Stepwise mutation of a nanobody against a ChrR-like cupin protein

The target is a ChrR-like cupin domain-containing protein from unclassified Candidatus Rokubacteria.

Target sequence: MTDTPPSLFVDVAGRPWQERRPGIHWKVLWEEGDRRAVLMRYAPGAAIPRHRHLGDEQIFVLEGSVTDDTGTCTRGNYARRPPGCVHAVVSPGGALVLAIMTGGTEPVETVARDARHR

Starting nanobody, numbered sequentially along the chain: QVQLQESGGGLVQAGGSLRLSCAASGRTFSILIMGWFRQAPGKEREFVAAINLKNGTTYDADSVKGRFAISRDNAKNTVYLQMNSLKPEDTAVYYCAAIDFASGYPSNNVYDYWGQGTQVTVSS

In silico complex, binder last:
């Protein structure tokens, strides 16, 4: 037996936070090709503008919550963004989130259909 | 655009209660989230509580969970912060804040509108 791939153990505390957007920082835990796992930190009010997921994203909320137009994921809960999912995300009180994703995202033009008419 | 006006601050003894109000005026139709932050002297501003005006979901900081409750009166464009079991460490200026949804979702990752603040002082 020449090898089985070993477990990957990551010292998360030893990794620096990297800013991804105003109010959003992350630590990359591992990355292979178009797949990665990150620990994301949202400051209160931090948001990600409308985007399309090109692959799958799975999240687990460690602290706080994240909200899109269809729901809120709170501490201890899980959400999945399947390929093709389009949304914007906000964290009104801030959050710490483990995210595992494939394929990344692409920005989406702001929807002209008018949320203001409600 | 949107103006936020806090009221209800004051001096209260430890263990007491206080209710803050924040009235929104102007182009309030597009406000998605309203909430409260606080800042004690020499400290960074911190999140306290927020409410989603569309569906009523509330968000509380751990430090106030079980003691503070945020609520809304959409007919009056007003949110309230009921503060119970107050402690001296709750002493701060309390700011109302709101997230604007009108441009298709937040693009700058911060609360868009802020009030001028109302002082809450909790004596021991």
């Amino acid at each position: 037996m020449t090898d089985t791939p070993p477990s990957l153990f990551v010292d998360v505390a030893g990794r620096p936070w990297q800013e991804r957007r105003p109010g959003i920082h992350w630590k990359v835990l591992w990355e292979e090709g178009d797949r990665r796992a990150v620990l994301m930190r949202y400051a209160p009010g931090a948001a990600i503008p409308r985007h399309r997921h090109l692959g799958d994203e799975q999240i687990f909320v460690l602290e706080g919550s994240v909200t899109d137009d269809t729901g809120t994921c709170t501490r201890g809960n899980y959400a999945r963004r399947p390929p093709g999912c389009v949304h914007a995300v906000v964290s009104p009180g801030g959050a710490l989130v483990l995210a595992i994703m494939t394929g990344g995202t692409e920005p989406v033009e702001t929807v002209a259909r008018d949320a203001r008419h409600r | 655009q949107v103006q936020l006006q806090e009221s209800g601050g004051g001096l209260v003894q430890a263990g007491g209660s206080l209710r803050l109000s924040c009235a929104a005026s102007g182009r309030t139709f597009s406000i998605l989230i309203m909430g409260w932050f606080r800042q004690a002297p020499g400290k960074e501003r911190e999140f306290v509580a927020a409410i989603n005006l569309k569906n009523g979901t509330t968000y509380d900081a751990d430090s106030v969970k079980g003691r503070f409750a945020i609520s809304r009166d959409n007919a009056k464009n007003t949110v309230y912060l009921q503060m119970n079991s107050l402690k001296p460490e709750d002493t701060a200026v309390y700011y109302c804040a709101a997230i604007d949804f009108a441009s298709g979702y937040p693009s700058n990752n911060v609360y868009d509108y802020w009030g001028q603040g109302t002082q809450v002082t909790v004596s021991s």

All structures and effects on binding described here are computed, not measured.

Step 1 introduces F29S in CDR1 and A102R in CDR3, where neither original residue holds a steady target contact. The pair is predicted to weaken binding and is discarded. The variant cannot be placed reliably on the target, leaving the cause unclear.

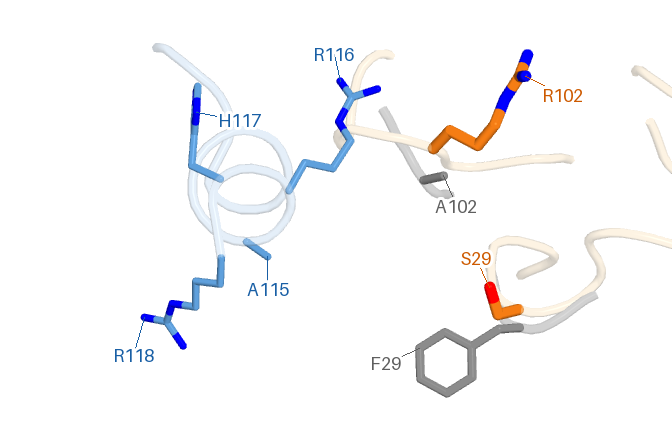
F29S and A102R near target A115 to R118, with old side chains gray, new ones orange and target residues blue. These views use one predicted model apiece and draw its polar contacts as dashes; some don't hold up in repeat predictions, and the text doesn't count them.

Step 2 makes F101Y and S107L, at CDR3 positions that also lack stable contacts. Predicted affinity is lower, so the starting design remains the parent sequence. No dependable pose emerges to explain the loss.

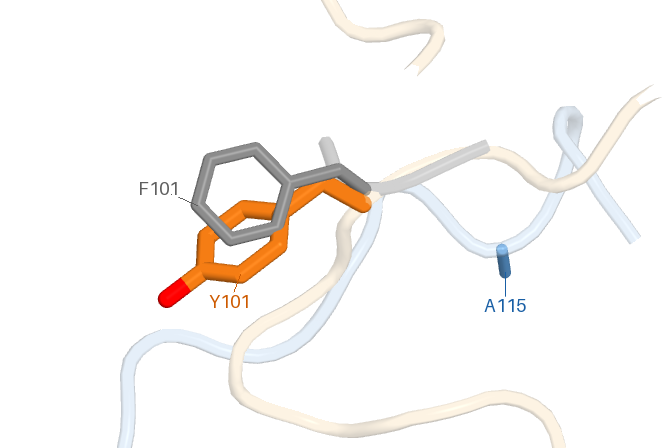
F101Y with target A115.

Step 3 combines F29I and Y105F, replacing residues with no consistent target partner. The pair is predicted to be harmless but brings no gain and is not kept. Binder I29 stays free, while F105 rests against target P49, apparently to little effect.

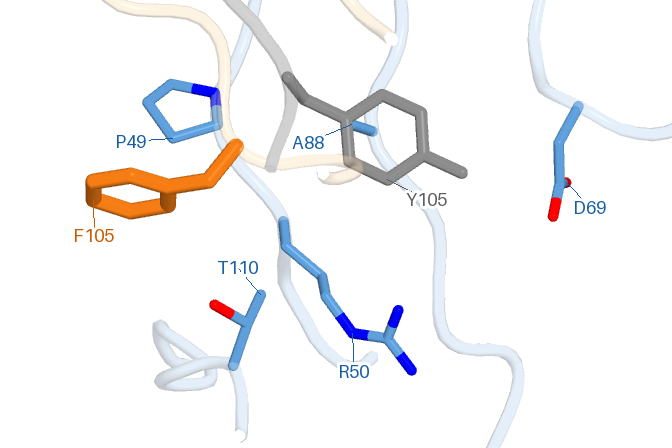
Y105F with target P49, R50 and A88.

Step 4 makes F29Y, I99G and S103E. Binder F29 has no steady contact, I99 lies against target G45, and S103 grazes target T110. Predicted affinity is far lower, and the set is dropped. The pose is uncertain; losing the isoleucine side chain is one possible cause.

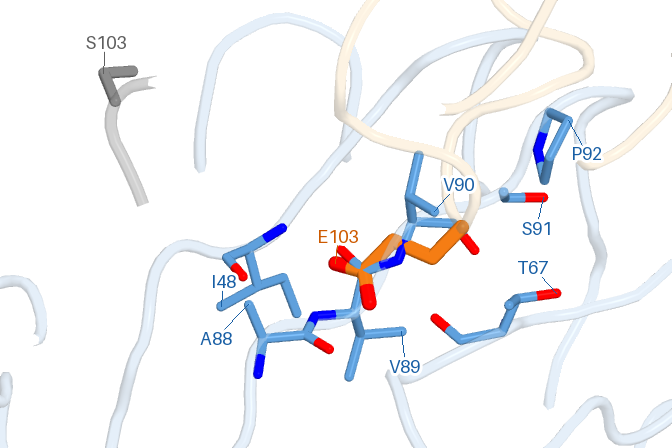
S103E overlaid on the parent pose, with target T67 and A88 to P92.

Step 5 tries I99L, F101L and S107E, of which only binder position 99 has a regular partner, target G45. The combination is expected to hurt and is set aside. Without a reliable pose, a preference for the shape of isoleucine is only a guess.

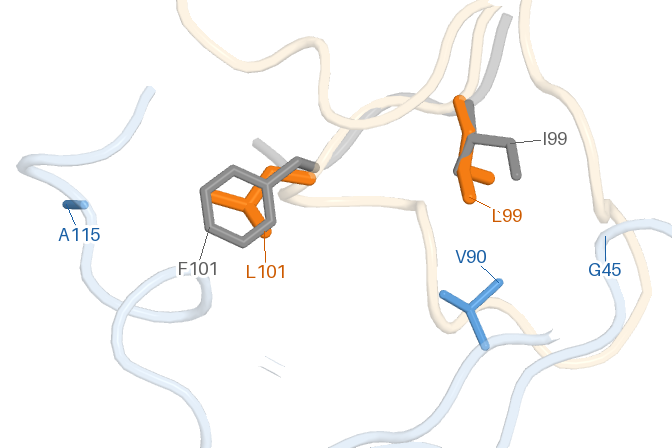
F101L and I99L with target G45, V90 and A115.

Step 6 pairs I33V with I99T, altering isoleucines that sit against target P92 and G45, respectively. This is predicted to weaken binding greatly, and the parent sequence stands. The variant's placement is unresolved, but shortening both side chains plausibly removes useful nonpolar packing.

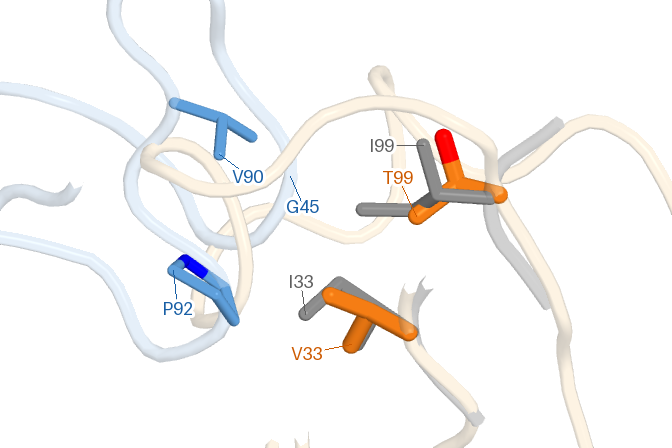
I99T and I33V overlaid on the parent pose, with target G45, V90 and P92.

Step 7 makes Y59R and N109V. Binder Y59, in CDR2, hydrogen bonds to target T67 and leans on target P92, while N109 has no lasting contact. The pair is predicted to be harmful and is rejected. No clear pose results, though loss of the tyrosine's contacts may contribute.

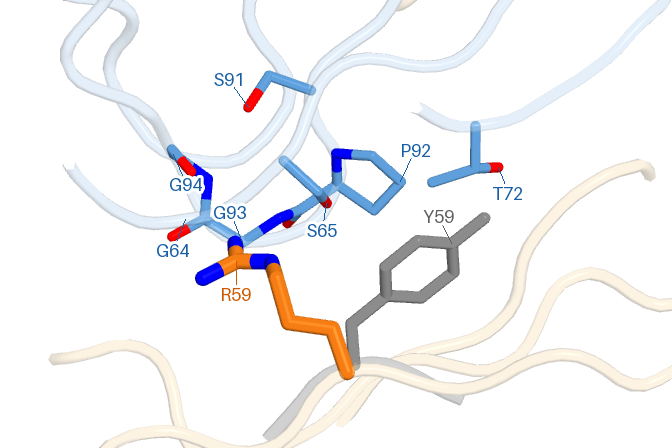
Y59R overlaid on the parent pose, with target S65, T72 and P92.

Step 8 combines Y59S, G104P and V110P. Binder Y59 engages target T67 and P92, while G104 and V110 only brush target R50 and G45, respectively. Predicted affinity is far higher, and the variant becomes the parent sequence. In a shifted pose, binder S59 hydrogen bonds to target S65, binder N52 bonds to target T67 and the D68 backbone, and binder A50 meets target P92. Binder F47 and Y111 lose target P44, and the new prolines make little or no contact. The small serine may let CDR2 approach the target's polar strand residues, although the prolines could also help by stiffening CDR3.

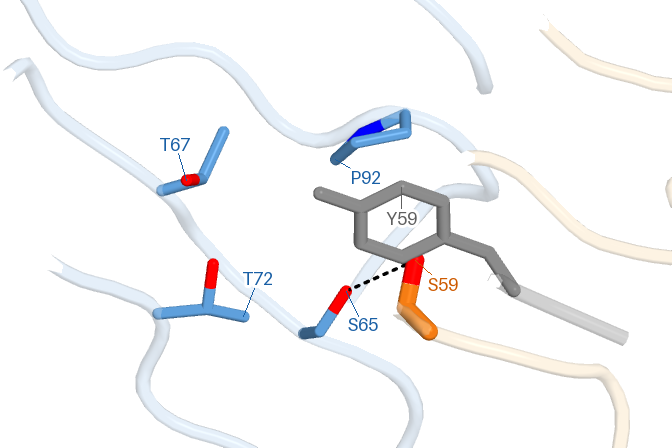
Y59S with target S65, T67, T72 and P92.

Step 9 makes S30P and Y105F. Binder S30 has no stable partner, whereas Y105 now rests on target A47. The mutations are expected to hurt and are not retained. Neither new residue keeps a target contact, so lost packing or a proline-distorted CDR1 could be responsible.

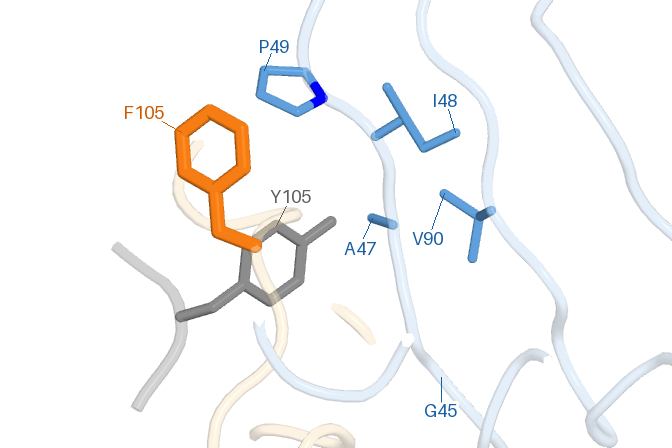
Y105F with target G45, A47 and P49.

Step 10 introduces T57S and S59Y, at residues that hydrogen bond to target T72 and S65, respectively. Predicted affinity is much lower, and both are discarded. The pose is indeterminate, but the restored tyrosine may be too bulky for the new position of CDR2.

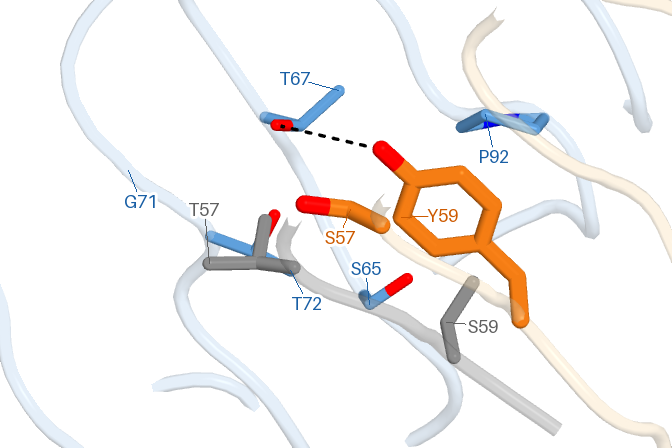
S59Y and T57S with target S65, T67 and T72.

Step 11 combines T57S with S103V and S107E. Of the original residues, only T57 has a steady contact, its bond to target T72. The set is predicted to be very harmful and is dropped. Binder S57 keeps that bond, V103 is free and E107 grazes target P22, so the contacts do not explain the loss.

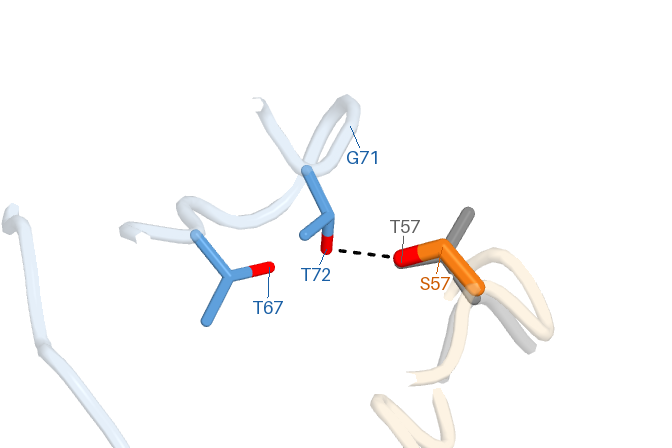
T57S with target T67, G71 and T72.

Step 12 makes S59R and F101M, where the serine bonds to target S65 and the phenylalanine now lies against target V90. The pair is predicted to weaken binding sharply, leaving the parent sequence unchanged. No trustworthy pose is found, but the result fits a preference for a small residue at binder position 59.

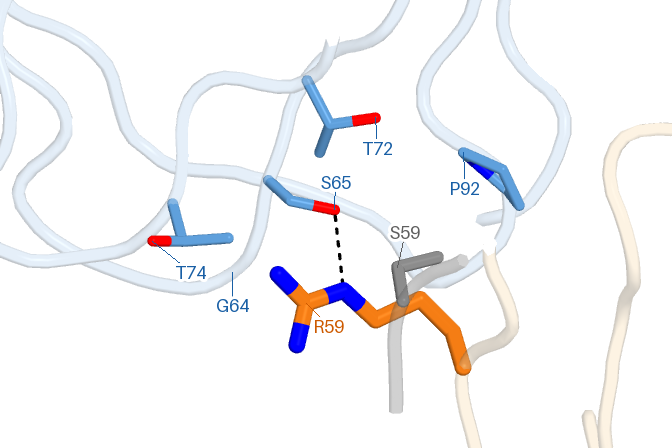
S59R with target S65, T72 and T74.

Step 13 tries L32M and Y111M. Binder L32 only skims target V90, while Y111 covers target G45 and P92 and hydrogen bonds to the P92 backbone. The change is expected to hurt considerably and is rejected. The new contacts are uncertain, but methionine offers neither the ring nor the hydroxyl of tyrosine, a likely cost.

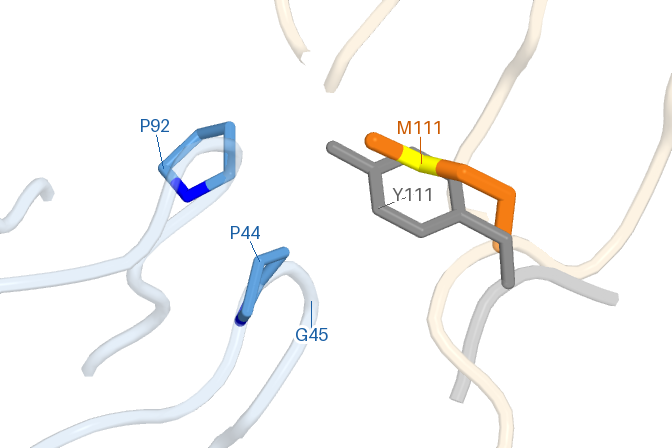
Y111M with target P44, G45 and P92.

Step 14 makes F101L and A102N. Binder F101 touches target V90, and A102 has no regular partner. The pair is predicted to strengthen binding and is carried forward. The pose shifts, leaving binder L101 without a steady contact and N102 just reaching target T110 and R113. These faint contacts do not account for the gain.

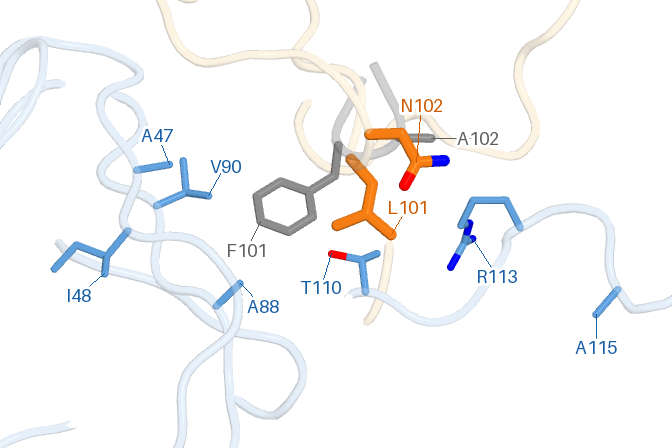
F101L and A102N with target V90, T110 and R113.

Step 15 combines S30G, N55D and S59Y. Binder S30 is free, N55 hydrogen bonds to the backbone of target D68 and D69 and touches T70, and binder S59 bonds to target S65. Predicted affinity is far lower, and the set is discarded. In a shifted pose, binder D55 disengages, N52 and T57 lose their hydrogen bonds, and Y59 meets target P92. New packing against target P44 and V90 evidently does not compensate. Repulsion of the new aspartate by target D68 and D69, tyrosine bulk, or both may dislodge CDR2.

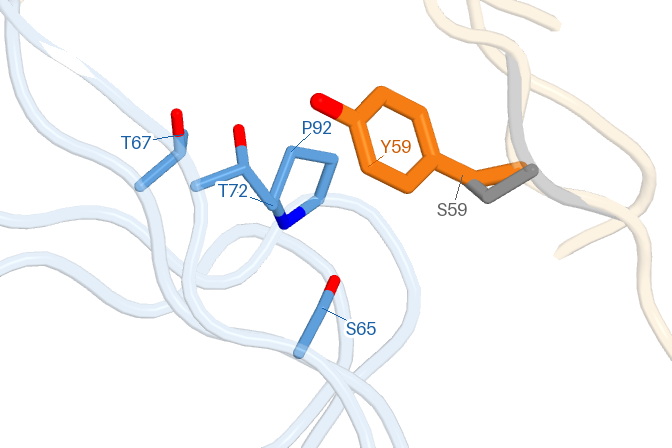
S59Y with target S65, T67, T72 and P92, the parent binder overlaid on the new pose.

Step 16 makes N102S and Y105L. Binder N102 brushes target T110 and R113, and Y105 has no stable contact in the current pose. Predicted affinity is essentially unchanged, so the parent sequence stays. Neither replacement engages the target, suggesting that these side chains matter little in this arrangement.

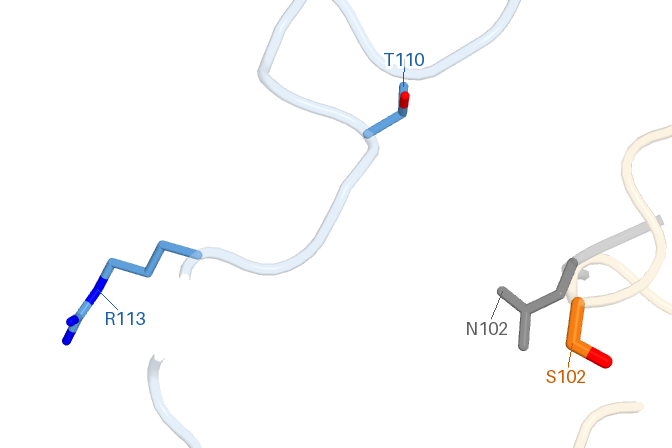
N102S with target T110 and R113.

Step 17 introduces P106D and S107E. Both original residues lightly touch target P22, and the serine also reaches target G23. The pair is predicted to be helpful and is adopted. Binder D106 has no steady contact, and E107 lies near the like-charged target E19, so neither explains the gain directly. The pose shifts, however: binder Y105 settles on target P22 and G23, and framework D62 meets target R75, while binder I99 and P110 leave target G45. The benefit may come from this rearrangement, perhaps allowed by removing the proline.

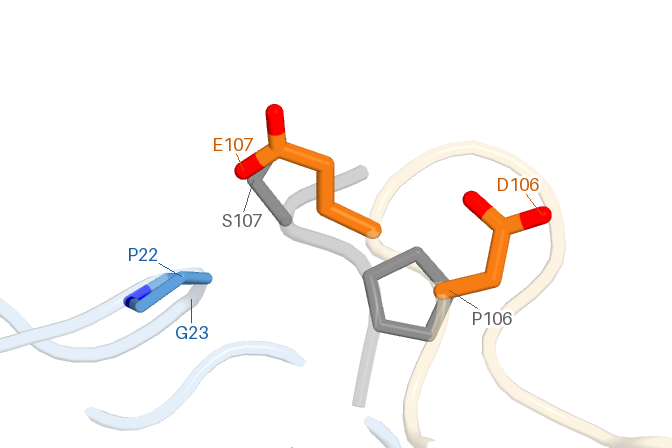
P106D and S107E with target P22 and G23.

Step 18 pairs N55D with Y105F. Binder N55 bonds to the backbone of target D68 and D69, and binder Y105 now lies against target P22, G23, G45, A46 and R116. The mutations are expected to hurt greatly and are not kept. The nanobody takes a different pose, with its D55 bonded to target T72 and its F105 on target A47. Aspartate lacks asparagine's side-chain hydrogen bond donor and adds charge near acidic target residues, a plausible cause, though the lost tyrosine hydroxyl may also matter.

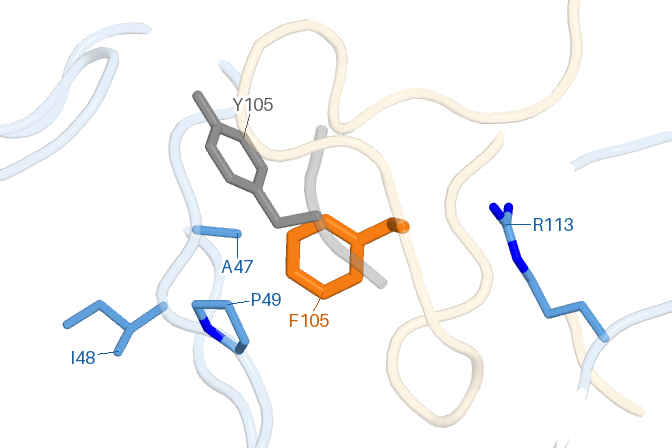
Y105F with target A47, P49 and R113, the parent binder overlaid on the new pose.

The best design comes from step 17 and carries Y59S, F101L, A102N, G104P, P106D, S107E and V110P. Its predicted affinity is far higher than that of the starting nanobody, and its interface is modelled with confidence.

Final sequence: QVQLQESGGGLVQAGGSLRLSCAASGRTFSILIMGWFRQAPGKEREFVAAINLKNGTTSDADSVKGRFAISRDNAKNTVYLQMNSLKPEDTAVYYCAAIDLNSPYDENNPYDYWGQGTQVTVSS

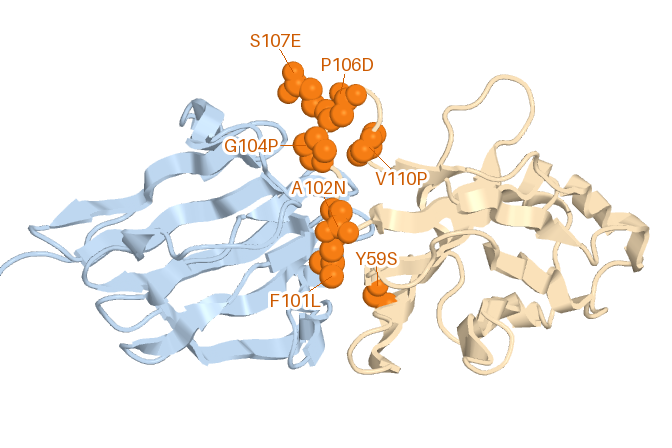
The final complex, with the target pale blue, the binder pale orange and side chains that differ from the start as orange spheres.

The predictions favor a binder that surrounds target P44, G45, P92 and G93 with nonpolar and aromatic side chains, here I33, F37, F47, A50 and Y111, the last also bonding to the target backbone. Alongside, they favor compact, neutral hydrogen-bonding residues in CDR2: S59 for target S65, T57 for target T72, N52 for target T67 and D68, and N55 for the backbone of target D68 and D69. Binder K54, D62 and D112 add salt bridges to target D69, R75 and R113, respectively. In CDR3, I99 and the L101 backbone also engage target R113, and Y105 supplies broad aromatic packing around target P22 and G45.

The predictions disfavor variants with tyrosine or arginine at binder position 59, aspartate at 55, serine at 57, shortened side chains at 33 and 99, or methionine at 111. Because every step changes several residues, these preferences are inferences from combinations rather than isolated effects.